Student: The target is a probable Fe(2+)-trafficking protein from Myxococcota.

Target sequence: MSERLVKCIKLGREAPGMDRPPFKGELGQRLYDNVSKEAWRQWLEHSKMLINEYRLDMTHPAHQKTWFAECEKYFFGEGSEVPKEFKPVGEGGEDQK

Starting binder: SFLLLFELFSESILRIVRRVIRILQSGRYDKEARNEAVSLLRELRRIAKRSGDDDDESEQAELAYIFFYRVVRKNFGVNLDQ

This is the structural model for those sequences.
């Protein structure tokens, strides 16, 4: 395999990483460093359910923010990496998936 | 702001995304707007289904499809699922 391996926080094992950060910024870099391509695809499938459940319209900035917040929660738990209420990988407390 | 959202996409996918957003924000619900929105989403789906190993464009197309298919379906009364 010529692909970069990451210790995937979601799968709990090494797996091929994403080819680039999915977006710029601290969260995008953290995803790139810690999330495999496979786990990212699992998130994309999960996010279809979130869009339907929350009735998200991605033309609206507030709904975009919700999507990004749910992405961070999905991989890293309860907190947002940005701002400074970032929480490490592990069990979250407040919201369930 | 769309800046963070747009960073998810390469230029080829972003061109499609911008057109979808333009239609959704235009307030138009006529047949031409519907047909263009549906055509753009089907293009994204087609690109997404081309996926092989390491195809960033197909992943981005799937993401864009996920972002907008529900609102297009709702706004225009179309069924995009198979």
């Amino acid at each position: 395999m010529s692909e970069r391996l990451v210790k995937c926080i979601k799968l709990g094992r090494e797996a091929p990483g994403m080819d680039r950060p999915p977006f710029k910024g601290e969260l995008g870099q953290r995803l790139y460093d810690n999330v495999s391509k496979e786990a990212w695809r699992q998130w994309l499938e999960h996010s279809k359910m979130l869009i339907n459940e929350y009735r998200l319209d991605m033309t609206h900035p507030a709904h975009q923010k919700t999507w990004f917040a749910e992405c961070e929660k999905y991989f890293f738990g309860e907190g947002s990496e940005v701002p400074k209420e970032f929480k490490p990988v592990g069990e979250g407390g407040e919201d369930q998936k | 702001s769309f800046l963070l959202l747009f960073e998810l996409f390469s230029e080829s996918i972003l061109r499609i995304v911008r057109r979808v957003i333009r239609i959704l924000q235009s307030g138009r619900y006529d047949k031409e707007a519907r047909n263009e929105a549906v055509s753009l989403l089907r293009e994204l789906r087609r690109i997404a289904k081309r996926s092989g190993d390491d195809d960033d464009e197909s992943e981005q197309a799937e993401l864009a499809y996920i972002f907008f298919y529900r609102v297009v379906r709702k706004n225009f009364g179309v069924n995009l699922d198979q």

Tutor: Every structure and outcome here is a computed prediction, not a laboratory measurement.

Student: The first variant combines Phe2Lys, Leu5Ile and Glu59Asn. Binder Phe2 touches target Thr59 and Gln64, Leu5 meets that same glutamine, and Glu59 pairs with target Arg41. Does it gain or lose affinity?

Tutor: Neither, by prediction, so the starting design stays. Ile5 adds target Met58 and Phe68, while Lys2 and Asn59 make no lasting contact. Gains and losses may cancel.

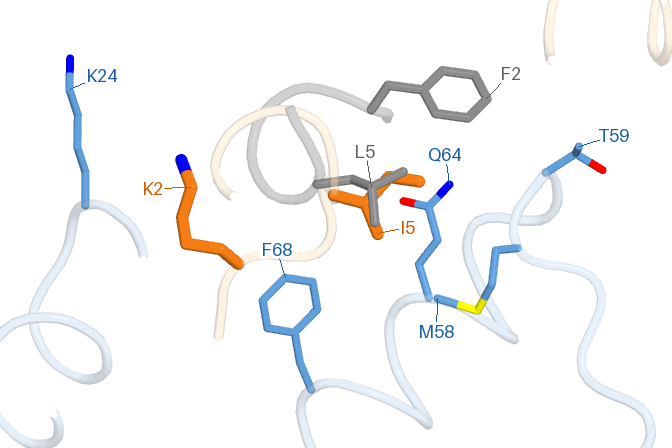
Leu5Ile and Phe2Lys near target Met58, Thr59, Gln64 and Phe68, with old side chains gray, new ones orange and target residues blue. These views use one predicted model apiece and draw its polar contacts as dashes; the description keeps to bonds found in a majority of the models.

Student: Do Leu5Ile, Asp55Glu and Asp56Gln improve complementarity? Binder Leu5 touches target Gln64, Asp55 has no stable partner, and Asp56 sits near target Asp19.

Tutor: Yes, predicted binding improves, and this becomes the best design so far. Ile5 keeps the glutamine contact, Glu55 forms a salt bridge with target Arg41, and Gln56 hydrogen-bonds to target Arg20, which binder Asp54 now also pairs with. Removing repulsion between aspartates and lengthening an acidic side chain probably both help.

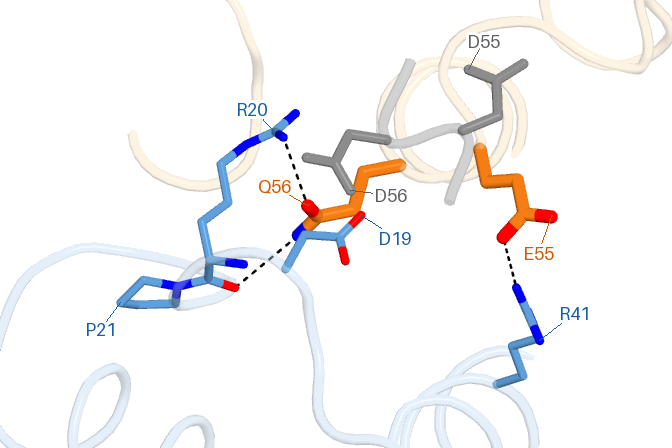
Asp56Gln and Asp55Glu beside target Asp19, Arg20 and Arg41.

Student: If I introduce Ile21Val, Leu63Gln and Arg70Tyr, does binding go down? Binder Ile21 grazes target Thr59, Leu63 rests against target Leu44 and Trp67, and Arg70 hydrogen-bonds to target Asn52.

Tutor: Yes, it drops in the model. Val21 touches the threonine, but Gln63 loses the tryptophan and Tyr70 meets the asparagine without a hydrogen bond. Putting a polar amide against a hydrophobic patch is one likely cost.

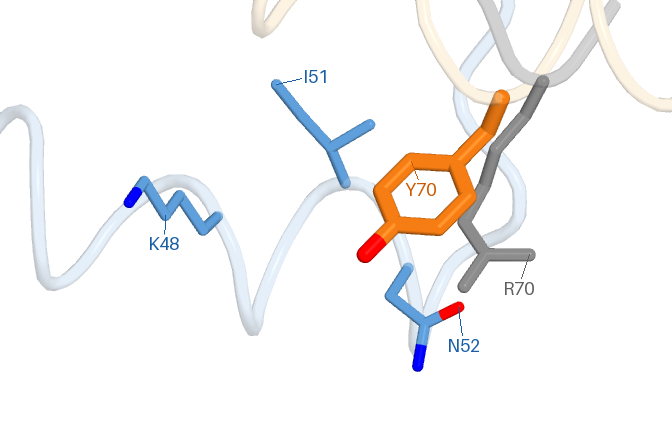
Arg70Tyr near target Lys48, Ile51 and Asn52.

Student: Do Leu3Phe and Phe67Leu undermine the best design so far? Binder Leu3 skims target Thr59 and Gln64, while Phe67 lies against target Ile51, Met58 and Trp67.

Tutor: Yes, they weaken predicted binding. Phe3 remains peripheral, Leu67 no longer reaches target Ile51, and binder Glu55 loses its salt bridge. Leucine may be too small for the space the ring fills.

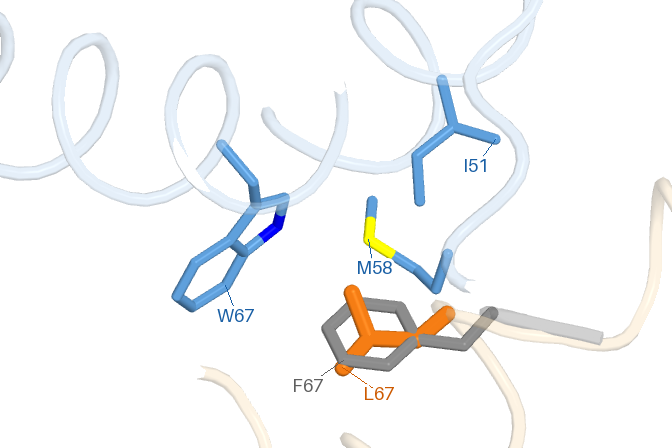
Phe67Leu against target Ile51, Met58 and Trp67.

Student: Is binding impaired by Leu4Ile and Gln56Leu? Binder Leu4 makes a backbone hydrogen bond to target Gln64, and Gln56 hydrogen-bonds to target Arg20.

Tutor: Yes, the model has it impaired. Ile4 touches target Phe68 but loses the hydrogen bond, and Leu56 only brushes the arginine. Leucine's side chain cannot hydrogen-bond, which probably suits this polar loop poorly.

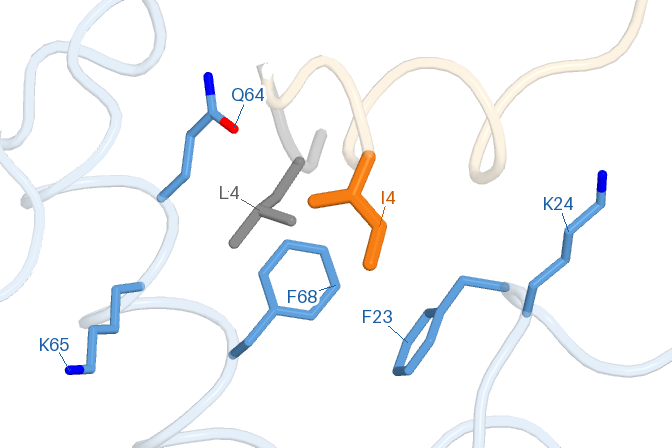
Leu4Ile near target Phe23, Gln64 and Phe68.

Student: What happens to affinity with Ile5Ala, Glu62Leu and Phe67Tyr? Binder Ile5 touches target Gln64, Glu62 pairs with target Lys48 near Glu45, and Phe67 contacts target Ile51, Met58 and Trp67.

Tutor: Predicted affinity falls sharply. The binder shifts position, Ala5 and Leu62 make only glancing contacts, and Tyr67 keeps just the methionine. The added hydroxyl may fit this nonpolar site badly, though lost bulk and a lost salt bridge could also contribute.

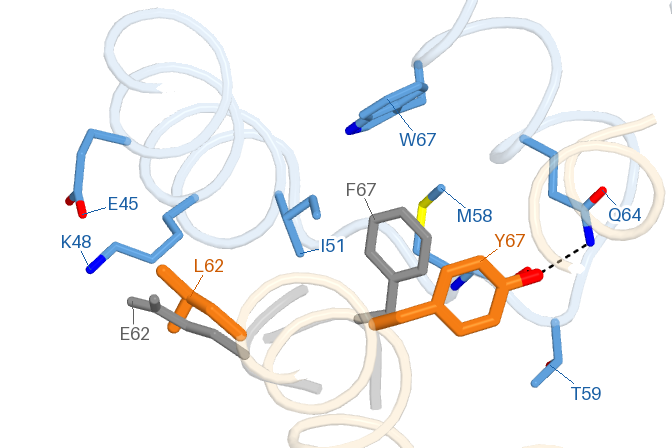
Phe67Tyr and Glu62Leu near target Glu45, Lys48, Ile51, Met58 and Trp67.

Student: Do Leu8Ile and Leu63Ala give a better fit? Binder Leu8 nestles among target Phe23, Trp67 and Phe68, and Leu63 meets target Leu44 and Trp67.

Tutor: No, modelled binding is much worse. Ile8 retains only target Phe23, and Ala63 only target Leu44. Both lose the tryptophan, suggesting that this hydrophobic patch needs leucine's shape and reach.

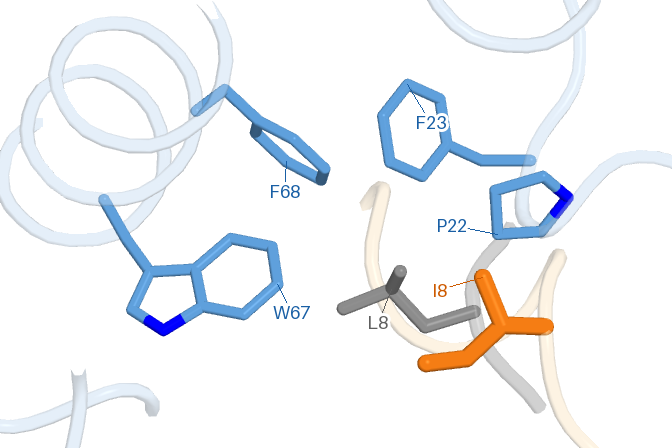
Leu8Ile beside target Phe23, Trp67 and Phe68.

Student: With Leu3His, Leu4Pro and Val71Leu, does binding decrease? Binder Leu3 skims target Thr59 and Gln64, Leu4's backbone hydrogen-bonds to that glutamine, and Val71 touches target Asp57.

Tutor: No, it is predicted to rise, making this the best design so far. His3 touches target Pro61 and hydrogen-bonds to target Gln64. Pro4 meets both, plus target Lys65 and Phe68, and Leu71 keeps the aspartate contact. Proline is well tolerated at the start of a helix, and this end of the binder probably sits more snugly.

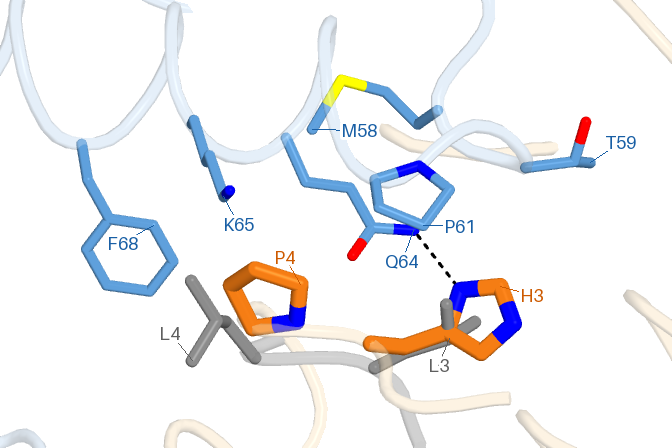
Leu4Pro and Leu3His against target Pro61, Gln64, Lys65 and Phe68.

Student: Do Glu59Asp and Lys74Glu undercut what already works? Binder Glu59 pairs with target Arg41 and touches target Leu44, while Lys74 has no regular partner.

Tutor: No, the prediction has them building on it, so both are carried forward. Asp59 keeps the salt bridge and now lies against the arginine instead of the leucine, while Glu74 stays unengaged. The shorter acid may fit better, or the change in overall charge may matter, but the contacts don't settle it.

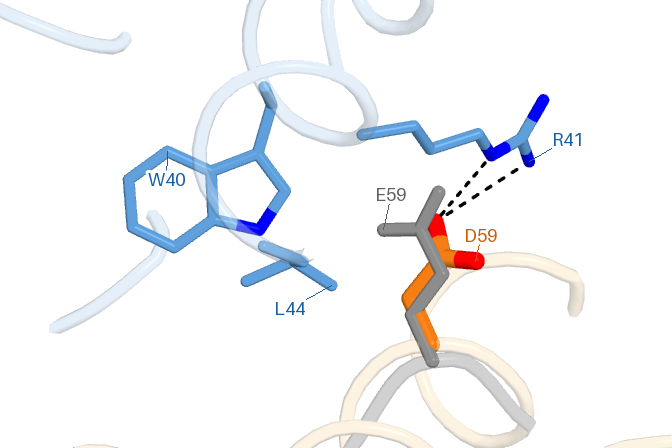
Glu59Asp near target Trp40, Arg41 and Leu44.

Student: Do Ile5Leu, Ser26Tyr and Gln56Asn impair binding? Binder Ile5 touches and hydrogen-bonds to target Gln64, Ser26 is unengaged, and Gln56 bonds to the backbone of target Asp19 and Arg20.

Tutor: Yes, severely, in the prediction. Leu5 loses its backbone hydrogen bond, and binder His3 loses its hold on target Pro61 and Gln64. Tyr26 finds no partner, and Asn56 bonds only to the aspartate. Asparagine may be too short, and disturbing the first helix probably adds to the cost.

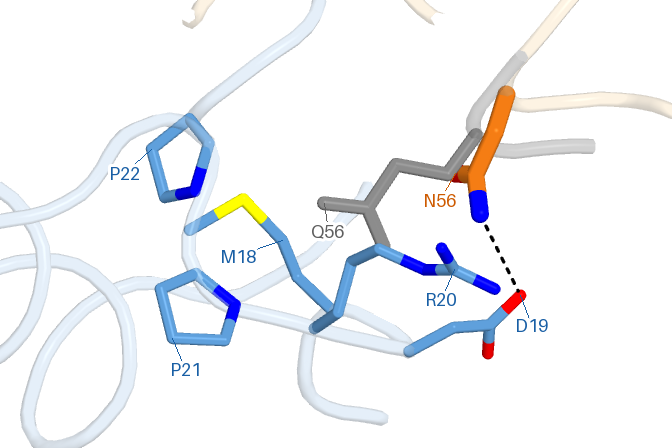
Gln56Asn beside target Asp19, Arg20 and Pro21.

Student: Is affinity gained or lost with Leu24Ala and Ile66Leu? Binder Leu24 touches target Thr59, and Ile66 spans target Leu44 and Lys48.

Tutor: It is predicted to be lost. Ala24 still meets the threonine, but Leu66 keeps only the lysine, and binder Gln25 and Leu71 lose packing contacts. Less bulk and different branching probably loosen the fit.

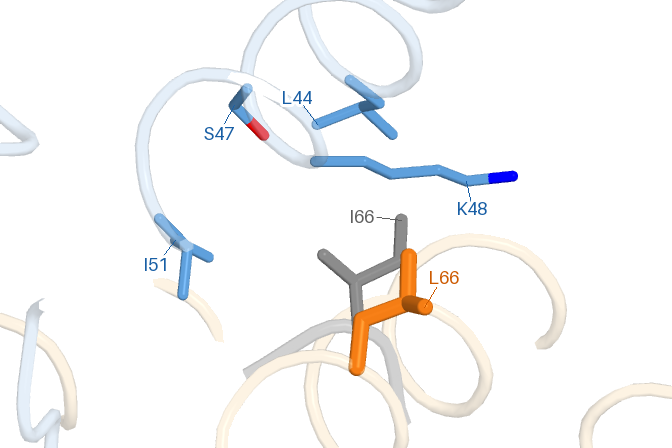
Ile66Leu near target Leu44, Lys48 and Ile51.

Student: Do Gly27His and Glu57Tyr improve complementarity? Binder Gly27 has no consistent target contact, and Glu57 just brushes target Arg20.

Tutor: No, computed binding is about the same, so neither is kept. His27 remains unengaged and Tyr57 still only brushes the arginine. Both positions seem too peripheral to matter much.

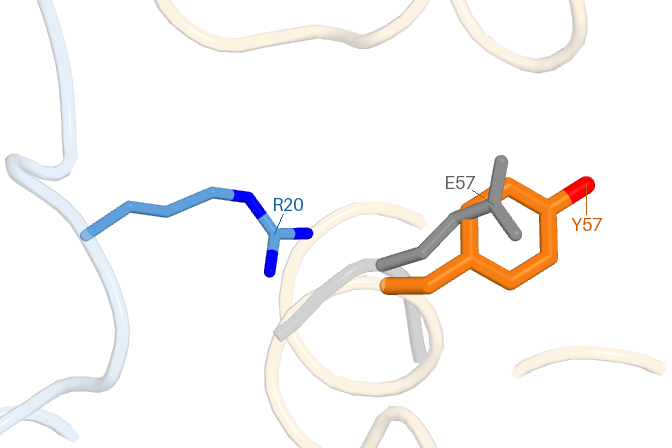
Glu57Tyr beside target Arg20.

Student: If I introduce Pro4Tyr and Ser26Thr, does binding go down? Binder Pro4 contacts target Pro61, Gln64, Lys65 and Phe68, and Ser26 has no partner.

Tutor: No, it holds steady in the model, and the best design so far stays. Tyr4 covers the same residues and adds a backbone hydrogen bond to target Gln64, though binder His3 slips off target Pro61. Thr26 remains unengaged. Covering this patch seems to matter more than proline's rigidity.

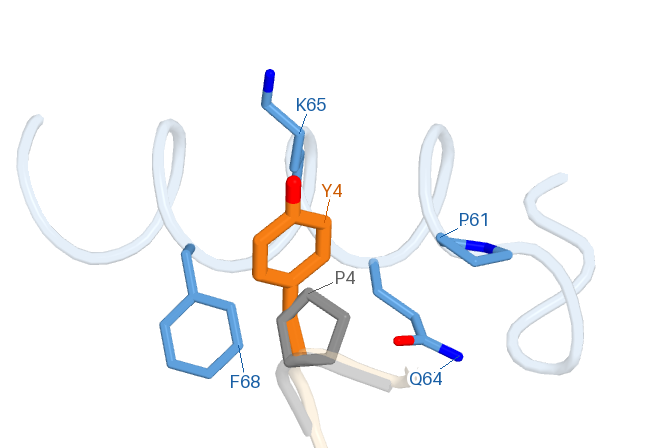
Pro4Tyr against target Pro61, Gln64, Lys65 and Phe68.

Student: Do His3Arg, Ile5Gln and Leu63Ile undermine the interface? Binder His3 touches target Pro61, both His3 and Ile5 hydrogen-bond to target Gln64, and Leu63 meets target Leu44 and Trp67.

Tutor: Yes, predicted binding suffers greatly. Arg3 finds no stable contact, Gln5 loses the backbone bond, and binder Pro4 comes away from target Pro61, Gln64 and Lys65. Ile63 keeps its partners, so the trouble probably lies at the binder's N-terminal end.

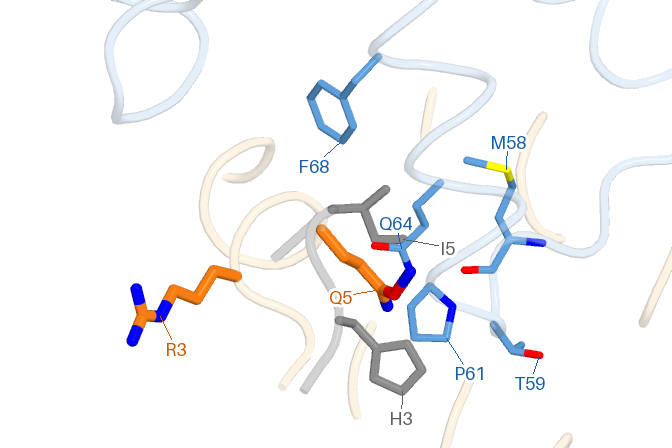
Ile5Gln and His3Arg near target Thr59, Pro61, Gln64 and Phe68.

Student: Is binding impaired by His3Ile, Leu8Lys and Gln56Glu? Binder His3 engages target Pro61 and Gln64, Leu8 sits among target Phe23, Trp67 and Phe68, and Gln56 bonds to the backbone of target Asp19 and Arg20.

Tutor: Yes, heavily, according to the model. Ile3 touches the glutamine without a hydrogen bond, binder Pro4 again loses most partners, and Lys8 meets only target Phe23 and Lys24. Glu56 trades its backbone bonds for a salt bridge with the arginine. A charge in the aromatic cluster is a likely liability.

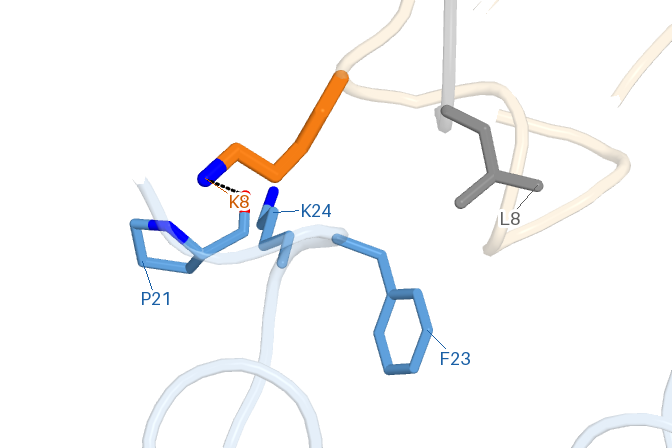
Leu8Lys near target Pro21, Phe23 and Lys24, with the old binder overlaid on the new pose.

Student: Do Glu7Gln, Ala48His and Ala64Gly raise or lower affinity? Binder Glu7 grazes target Pro22, Phe23 and Lys24, and neither alanine has a lasting target contact.

Tutor: Predicted affinity hardly moves, so they are not adopted. Gln7 settles against target Phe23 and Phe68, while His48 and Gly64 stay unengaged. The extra contact brings no evident net benefit.

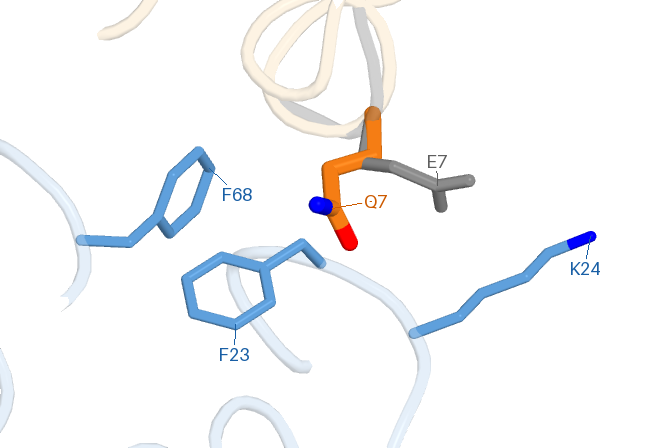
Glu7Gln beside target Phe23, Lys24 and Phe68.

Student: Do Gln25Glu, Arg70Met and Leu71Met improve the fit? Binder Gln25 hydrogen-bonds to the backbone of target Thr59, Arg70 bonds to target Asn52, and Leu71 touches target Asp57.

Tutor: No, modelled binding is essentially unchanged, and the best design so far stands. Glu25 only skims the threonine, Met70 lies against the asparagine, and Met71 reaches both the aspartate and the threonine. New packing may offset the lost hydrogen bonds.

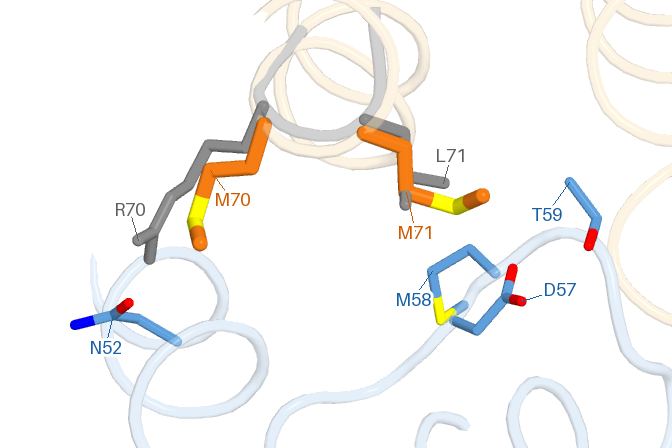
Leu71Met and Arg70Met near target Asn52, Asp57 and Thr59.

Student: Which design is best overall?

Tutor: The one carrying Leu3His, Leu4Pro, Leu5Ile, Asp55Glu, Asp56Gln, Glu59Asp, Val71Leu and Lys74Glu. It is predicted to bind far better than the starting design, and its interface is modelled with confidence.

Final binder: SFHPIFELFSESILRIVRRVIRILQSGRYDKEARNEAVSLLRELRRIAKRSGDDEQESDQAELAYIFFYRLVRENFGVNLDQ

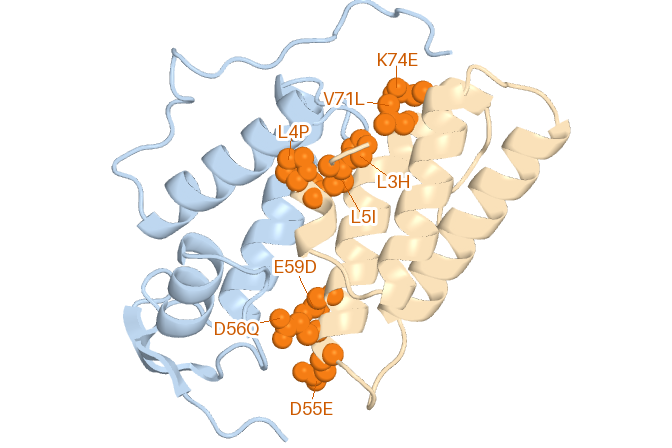
The final complex, with the target pale blue, the binder pale orange and side chains that differ from the start as orange spheres.

Student: What does this target want from a binder?

Tutor: Mutations always come in groups here, so individual preferences are inferences. The predictions favor a hydrophobic core of binder Leu8, Leu63 and Phe67 around target Trp67, with Ile66 spanning target Leu44 and Lys48. Binder Ile21, Leu24 and Phe68 cover target Thr59 alongside it.

At the binder's N-terminal end, they favor His3 and Ile5 hydrogen-bonding to target Gln64, with proline or tyrosine at position 4 covering the neighboring patch. Elsewhere, they favor acids at binder positions 54, 55 and 59 facing target Arg20, Lys37 and Arg41, and a neutral glutamine at 56 that reaches the backbone of target Asp19 and Arg20. Binder positions 7, 25, 27, 57, 70 and 71 appear more forgiving.

The predictions argue against shrinking or reshaping the core side chains, placing polar or charged groups among them, setting an acid beside target Asp19, or loosening the binder's hold around target Pro61 and Gln64.